How does a protein hold on to a surface that is both greasy and polar? The target here, a DUF5655 domain-containing protein from the Terrabacteria group, presents strands rich in aromatic rings, bordered by loops with polar and charged groups. A binder has to cover the rings while finding partners for the polar atoms it takes out of water. Ours is a nanobody, and every structure and binding effect below is computed, not measured.

Target sequence: MSNTNKMIGHFEDKPATQLFYEQVDDGVSHLPGGKKEVHAQASYAVKRKFLWMWAYEQTADGTLYLTVLLDEKWNHPQLHSITQVSANRWNHHVVIKDLESAQSEWLKELLQKGYLFAKK

Starting nanobody: QVQLVESGGGLVQAGGSLRLSCGASGTNFSLLAMGWYRQASGKQRELVASIDFDDDTIYADSVKGRFTISRDNAKNTVYLQMNSLKPEDTAVYYCKADNKVPPSSDVYWGQGTQVTVSS

A model of the two together, with the target as the first chain:
Amino acid sequence: MSNTNKMIGHFEDKPATQLFYEQVDDGVSHLPGGKKEVHAQASYAVKRKFLWMWAYEQTADGTLYLTVLLDEKWNHPQLHSITQVSANRWNHHVVIKDLESAQSEWLKELLQKGYLFAKK
Amino acid sequence: QVQLVESGGGLVQAGGSLRLSCGASGTNFSLLAMGWYRQASGKQRELVASIDFDDDTIYADSVKGRFTISRDNAKNTVYLQMNSLKPEDTAVYYCKADNKVPPSSDVYWGQGTQVTVSS
Repeated sequence: MSNTNKMIGHFEDKPATQLFYEQVDDGVSHLPGGKKEVHAQASYAVKRKFLWMWAYEQTADGTLYLTVLLDEKWNHPQLHSITQVSANRWNHHVVIKDLESAQSEWLKELLQKGYLFAKK
Repeated sequence: QVQLVESGGGLVQAGGSLRLSCGASGTNFSLLAMGWYRQASGKQRELVASIDFDDDTIYADSVKGRFTISRDNAKNTVYLQMNSLKPEDTAVYYCKADNKVPPSSDVYWGQGTQVTVSS
């Protein structure tokens, strides 16, 4: 049984969102040293957390929210926004509304940067 | 530390309109998911409309085509435009904010504003 059982309540009525989540999860869950926790968000860590994924209970199917924490500000037009959380830490907020975005090279680059940051 | 203040409720005749406002303070409003809920006397609180921080909306079936949720991030305010009001819309209307942007995972409610629709 996969880790998707921990997210069943979050995506029970959101099959498109669940598909996007599974695409991103497949890409990061096998990274060496990675640890996953599921609470209000699905979170991923190595030495520290770097990726969070969620949906809101009250929103429509077809939207996945995620945030990647980096020690640099990485500007990209597909980002929703960037929030500085401390002197050398920035949250990069992403809204995924289609499978192309969930599988995109720019998202893979962001996730890899997050993973390398989390290993430091 | 988010505080929500609703306004714009009141007494209105059936077929009329009202615009509710909910002002938010104490957080980055543009990253909140916002919603309007209502509770009629003796009933459970139910979702009326919601809007996420990417402006996607959802409406209860009973209000589709009559109510419109919108947000103004510059004013830290969410609105509910209620048109073609019916006596069945009579309730206390509550604003909700949902902050799941890490590290937060918090939900906030306003105190409510009464809407009364007379026939």

Residues are numbered sequentially along each chain, not by an antibody scheme. Mutations are always in the nanobody, and each trial is compared with the working design, the best one so far.

Trial 1 combines Asp54→Asn in CDR2 with Ser105→Ala in CDR3. Asp54 lies against target Val95 and forms a salt bridge with target Lys97, while Ser105 only grazes target Ala40 and Gln41. If these were the only differences, would binding remain the same?

Prediction: No, it would increase, and both mutations enter the working design. Asn54 gives up the salt bridge and rests against target His80 and Val95, while Ala105 stays peripheral. Nanobody Val101 gains contact with target Trp54, and nanobody Asp56 loses its hydrogen bond to target Thr63. A neutral amide may be easier to bury beside a valine than a carboxylate is, but neither mutation can take the credit alone.

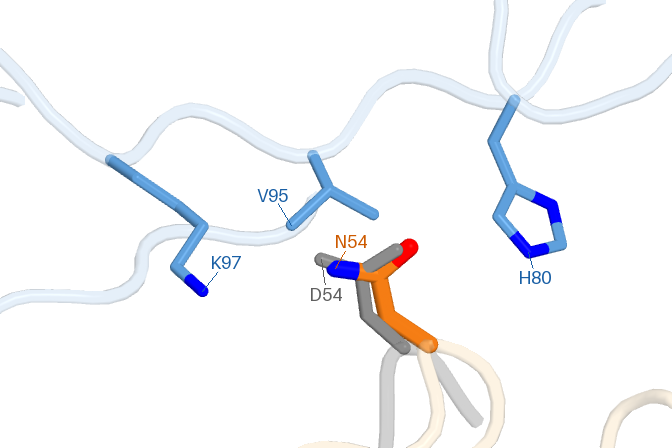
Asp54→Asn beside target His80, Val95 and Lys97, with the old side chain in gray, the new one in orange and target residues in blue. Each close-up shows one of several predicted models, with close polar atoms joined by dashes; only those that persist from model to model count as bonds in the text.

Trial 2 pairs Phe53→Leu in CDR2 with Lys100→Ser in CDR3. Phe53 nestles among target Trp54, Tyr56, Tyr65, His80 and Val95. Lys100 lies along target His10, Trp54 and Tyr56, its backbone hydrogen-bonded to target Gln41. Is binding lower or higher afterward?

Prediction: Much lower. The variant cannot be placed on the target with confidence. Losing a ring and a long side chain together probably leaves the aromatic patch poorly covered, though their shares cannot be separated.

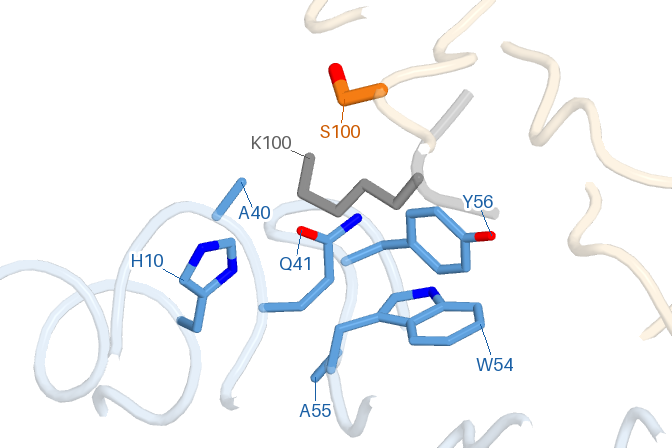
Lys100→Ser, laid onto the earlier design's pose, near target His10, Gln41, Trp54 and Tyr56.

Trial 3 is Leu31→Met in CDR1, where the leucine leans on target His93. Does this give the target a stronger partner?

Prediction: No, an equivalent one, so leucine stays. Methionine reaches the same histidine, suggesting that a flexible nonpolar chain of similar size can do the same job.

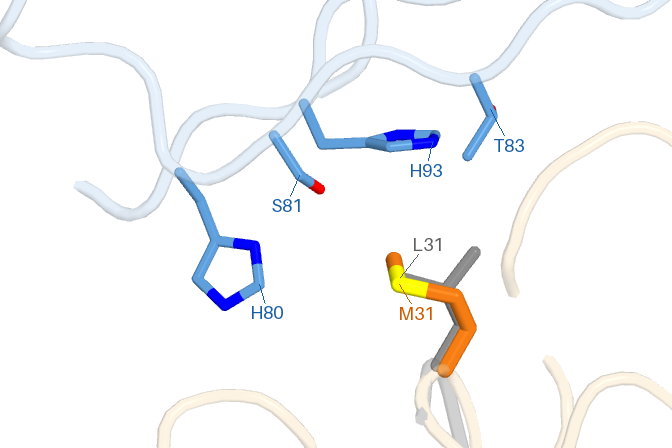
Leu31→Met near target His80, Ser81, Thr83 and His93.

Trial 4 is Ala33→Pro, also in CDR1. The alanine's methyl group meets target Tyr56. Does the mutation weaken binding?

Prediction: Yes, it does. Proline keeps that contact and adds target Thr59, and nanobody Lys100 gains a hydrogen bond to the backbone of target Ala55. However, nanobody Phe53 parts from target Trp54 and Tyr56, and nanobody Asp52 no longer nestles against target Tyr65. The bulkier, rigid residue seems to disturb contacts worth more than those it adds.

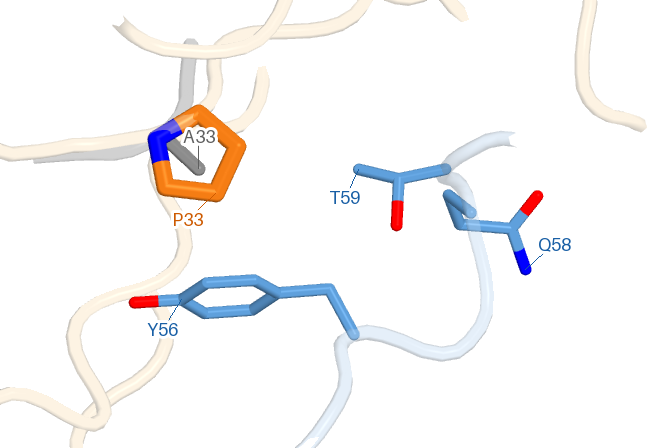
Ala33→Pro beside target Tyr56, Gln58 and Thr59.

Trial 5 is Ser50→Val in CDR2. The serine sits against target Gln58 and hydrogen-bonds to its backbone. Does the mutation improve binding?

Prediction: No, it is roughly neutral, and serine is kept. Valine cannot make the hydrogen bond and only brushes target Gln58 and Thr59, so that bond appears dispensable.

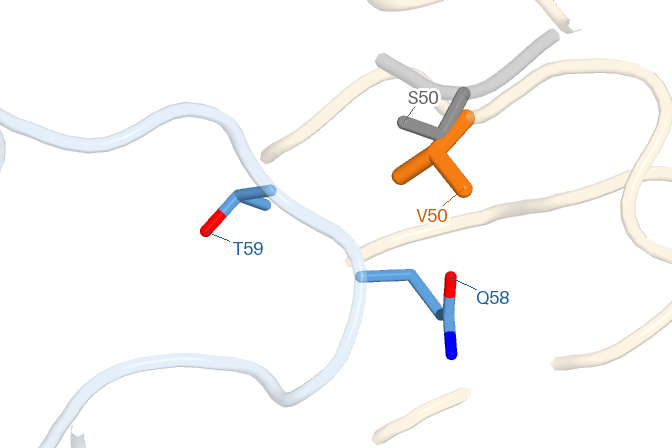
Ser50→Val near target Gln58 and Thr59.

Trial 6 makes Ser50→Asn, at the same contact with target Gln58, together with Pro102→Ala in CDR3. The proline ring fits against target Trp52, Trp54 and Thr67. Would this variant outcompete the working design?

Prediction: No, plausibly it would lose. Asn50 preserves the serine's interactions, but Ala102 reaches only target Trp52, and the backbone of nanobody Ser104 loses its hydrogen bond to target Gln41. Proline both stiffens a loop and stacks well on aromatic rings, so its removal is the likelier cause, although it is not tested alone.

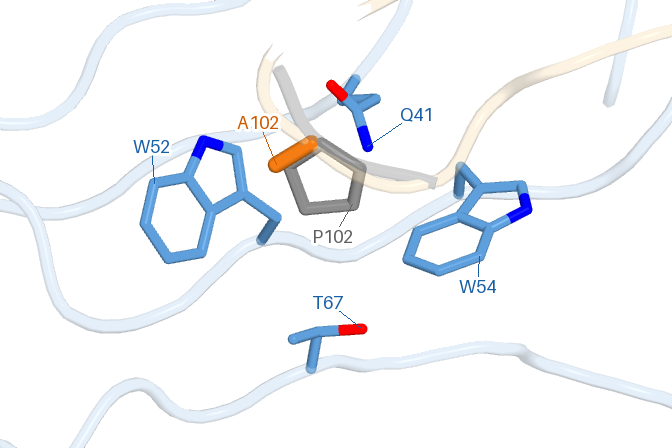
Pro102→Ala among target Gln41, Trp52, Trp54 and Thr67.

Trial 7 joins Ala33→Pro with Asn54→Ala. Ala33 touches target Tyr56, and Asn54 touches target His80 and Val95. With only these differences, would binding remain the same?

Prediction: No, it would decrease. Pro33 still meets target Tyr56, but nanobody Phe53 again separates from target Trp54 and Tyr56. Ala54 leaves the asparagine's partners and just skims target Lys97. Since the proline is unfavorable by itself, this says little about alanine at position 54.

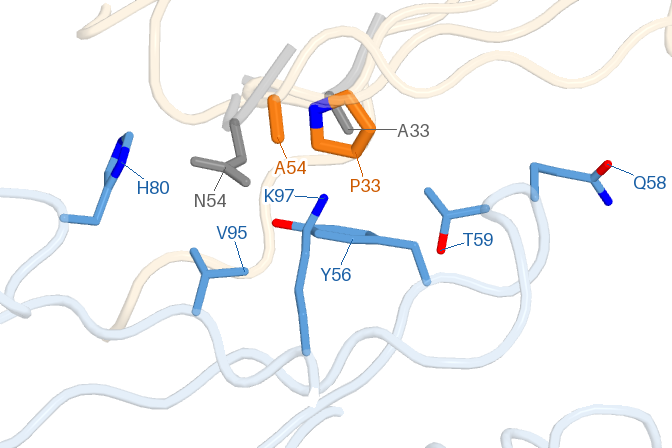
Asn54→Ala and Ala33→Pro, with target Tyr56, Gln58, Thr59, His80, Val95 and Lys97.

Trial 8 couples Asp56→Gly in CDR2 with Pro102→Glu. Asp56 forms a salt bridge with target Lys97, and Pro102 rests on target Trp52, Trp54 and Thr67. Is binding lower or higher with this pair?

Prediction: Far lower, and no reliable binding arrangement emerges. Glycine removes a charge pairing, while glutamate would bring a charge to the tryptophans in place of a nonpolar ring. Either or both could be responsible.

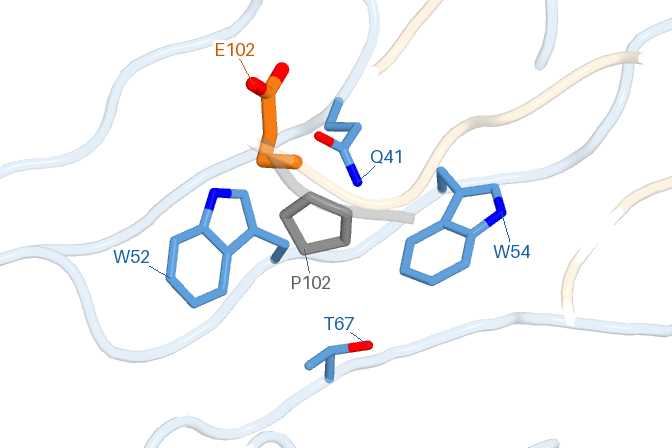
Pro102→Glu with target Gln41, Trp52, Trp54 and Thr67.

Trial 9 is Phe53→Gly. Besides its ring contacts with target Trp54, Tyr56, Tyr65, His80 and Val95, Phe53 makes a backbone hydrogen bond to that histidine. Does the target get a stronger partner?

Prediction: No, a weaker one. The nanobody binds in a different pose, where Gly53 has no consistent contact with the target. This single mutation suggests that the phenyl ring helps anchor the original orientation.

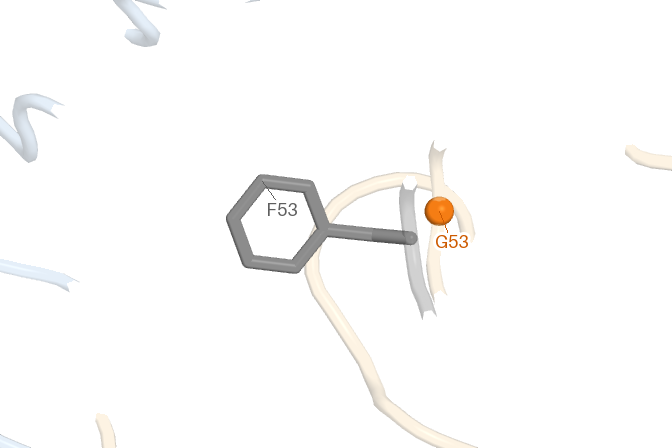
Phe53→Gly, with the old binder laid onto the new pose and no target residue close enough to be drawn.

Trial 10 is Leu31→Ile, exchanging the leucine that touches target His93 for its isomer. Does this weaken binding?

Prediction: Yes, severely. Ile31 loses the histidine and has only a glancing contact with target Tyr56, while nanobody Val101 now meets target His93. Leucine and methionine are both unbranched at the beta carbon, so isoleucine's branch next to the backbone may spoil the fit. The contacts alone do not explain so large a drop.

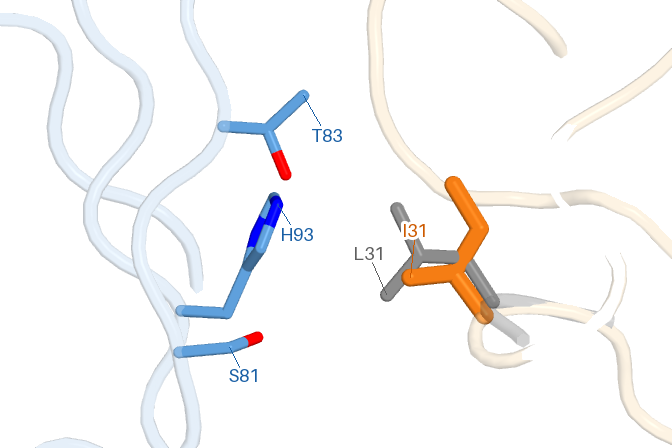
Leu31→Ile near target Ser81, Thr83 and His93.

Trial 11 is Ile58→Lys in CDR2, where the isoleucine touches Ala60 in a target loop. Does the mutation improve binding?

Prediction: Yes, by a large margin, and Lys58 joins the working design. The lysine lies along both Thr59 and Ala60 of the target. Its long chain may follow this loop better while keeping its charged tip in water. No salt bridge appears for it, and the size of the gain is hard to account for from contacts.

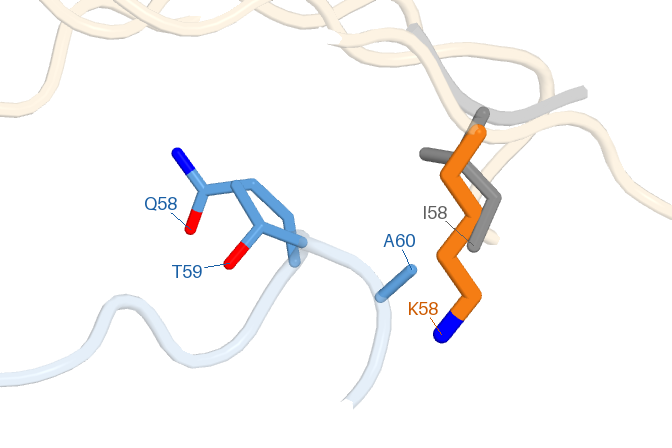
Ile58→Lys beside target Gln58, Thr59 and Ala60.

Trial 12 is Lys100→Val. The lysine stretches over target Trp54 and Tyr56, with a backbone hydrogen bond to target Gln41. Would the variant outcompete the working design?

Prediction: No, plausibly it would lose heavily, and its position on the target becomes uncertain. Lysine offers aromatic rings a long hydrocarbon chain and a positive charge that can attract their faces. Valine, like the serine of trial 2, has neither, which suggests that simply being nonpolar is not enough here.

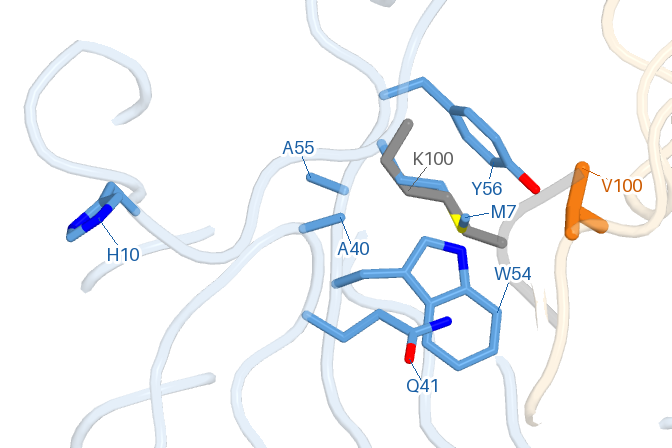
Lys100→Val near target His10, Gln41, Trp54 and Tyr56.

Trial 13 is Asp52→Tyr in CDR2. The aspartate sits against target Tyr65 and hydrogen-bonds to it. If this were the only difference, would binding remain the same?

Prediction: No, it would decrease. Tyr52 lies against target Tyr56 and Thr59, and nanobody Asn54 takes over the bond to target Tyr65. Meanwhile nanobody Phe53 loses target Tyr56, and nanobody Ser50 loses target Gln58. The added ring apparently displaces its neighbors.

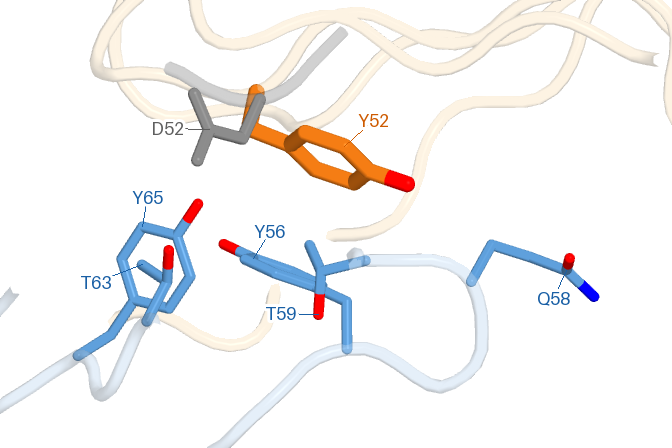
Asp52→Tyr among target Tyr56, Gln58, Thr59, Thr63 and Tyr65.

Trial 14 combines Ala33→Phe, at the contact with target Tyr56, and Ser50→Thr, at the contact with target Gln58. Is binding lower or higher afterward?

Prediction: Lower. Phe33 reaches target Tyr56 and Thr59, but Thr50 makes no lasting contact. Nanobody Phe53 again loses target Tyr56, and nanobody Lys58 leaves target Ala60 while gaining a hydrogen bond to the backbone of target Gln58. The resemblance to Ala33→Pro points to crowding at position 33, though the threonine may contribute.

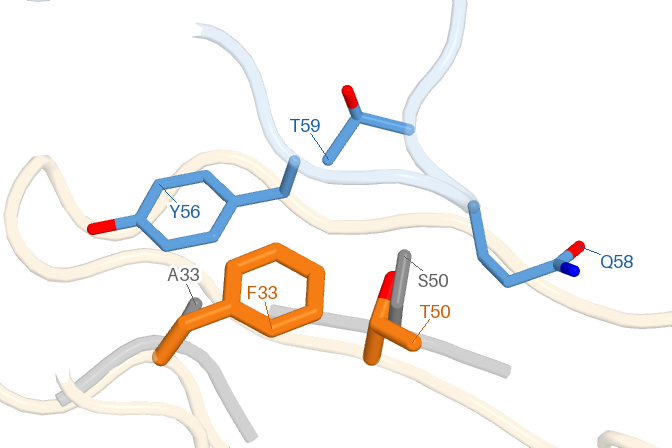
Ala33→Phe and Ser50→Thr beside target Tyr56, Gln58 and Thr59.

Trial 15 is Val101→Thr in CDR3, where the valine touches target Trp54. Does this give the target a stronger partner?

Prediction: Yes, a stronger partner, and Thr101 is carried forward. It keeps the tryptophan contact and also meets target His93. Threonine has nearly the shape of valine, and its hydroxyl may better suit the polar histidine, although no hydrogen bond is seen.

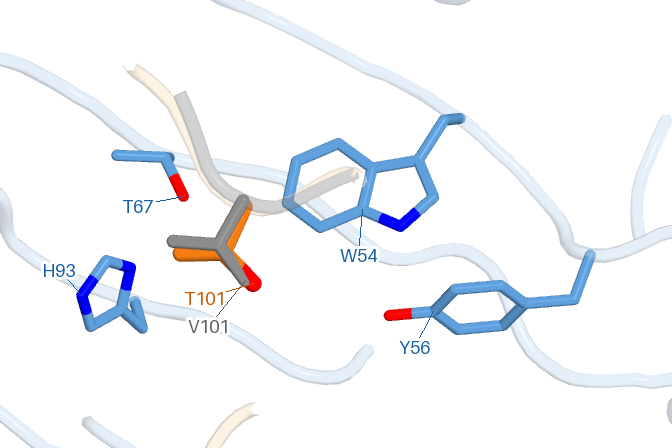
Val101→Thr among target Trp54, Tyr56, Thr67 and His93.

Trial 16 is Ser50→Arg, replacing the small residue that hydrogen-bonds to the backbone of target Gln58. Does it weaken binding?

Prediction: Yes, greatly. Arg50 presses against target Tyr56 and Gln58 without that bond. Despite new hydrogen bonds from nanobody Asp52 and Asn54, nanobody Phe53 loses target Tyr56 and nanobody Lys58 loses target Thr59 and Ala60. Since valine is tolerated here, arginine's bulk or charge is a likelier cause than the missing bond.

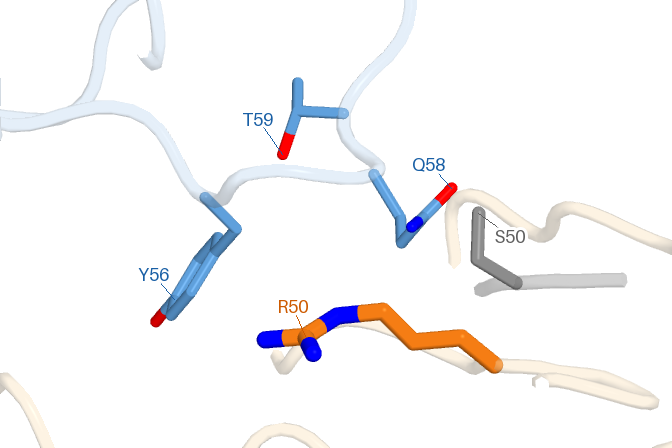
Ser50→Arg beside target Tyr56, Gln58 and Thr59.

The best design overall comes from trial 15. It carries Asp54→Asn, Ile58→Lys, Val101→Thr and Ser105→Ala, has a confidently modelled interface, and is predicted to bind far better than the starting nanobody.

Final nanobody: QVQLVESGGGLVQAGGSLRLSCGASGTNFSLLAMGWYRQASGKQRELVASIDFNDDTKYADSVKGRFTISRDNAKNTVYLQMNSLKPEDTAVYYCKADNKTPPSADVYWGQGTQVTVSS

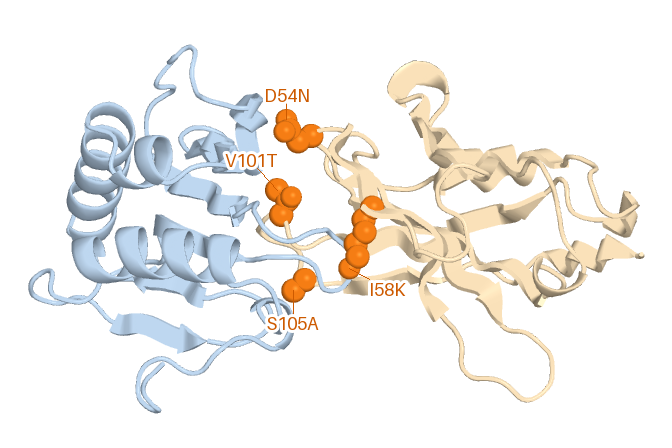
The whole final complex, with the target in pale blue, the nanobody in pale orange and the side chains that differ from the start as orange spheres.

What does this target want from a binder? The predictions favor close cover of its aromatic patch. That means a ring at nanobody position 53 against target Tyr56, Tyr65, His80 and Val95, and a long lysine at 100 across target Trp54 and Tyr56. On evidence from paired mutations, it also means proline at 102 against the tryptophans. Beside target His93, they favor leucine or methionine at nanobody position 31 and threonine at 101.

Around that patch, the predictions favor nanobody Lys58 along target Thr59 and Ala60, even though it lies near the like charge of target Lys14, and small residues at nanobody positions 33, 50 and 52. Nanobody Asn54 and Ala105 are supported only as a pair. The final model also has salt bridges from nanobody Asp56 to target Lys97 and from nanobody Lys96 to target Glu57, neither tested alone.

The predictions argue against shortening nanobody side chains 53 and 100, against isoleucine at 31, and against added bulk near target Tyr56. New contacts there repeatedly come at the expense of nanobody Phe53 and leave a design with weaker predicted binding.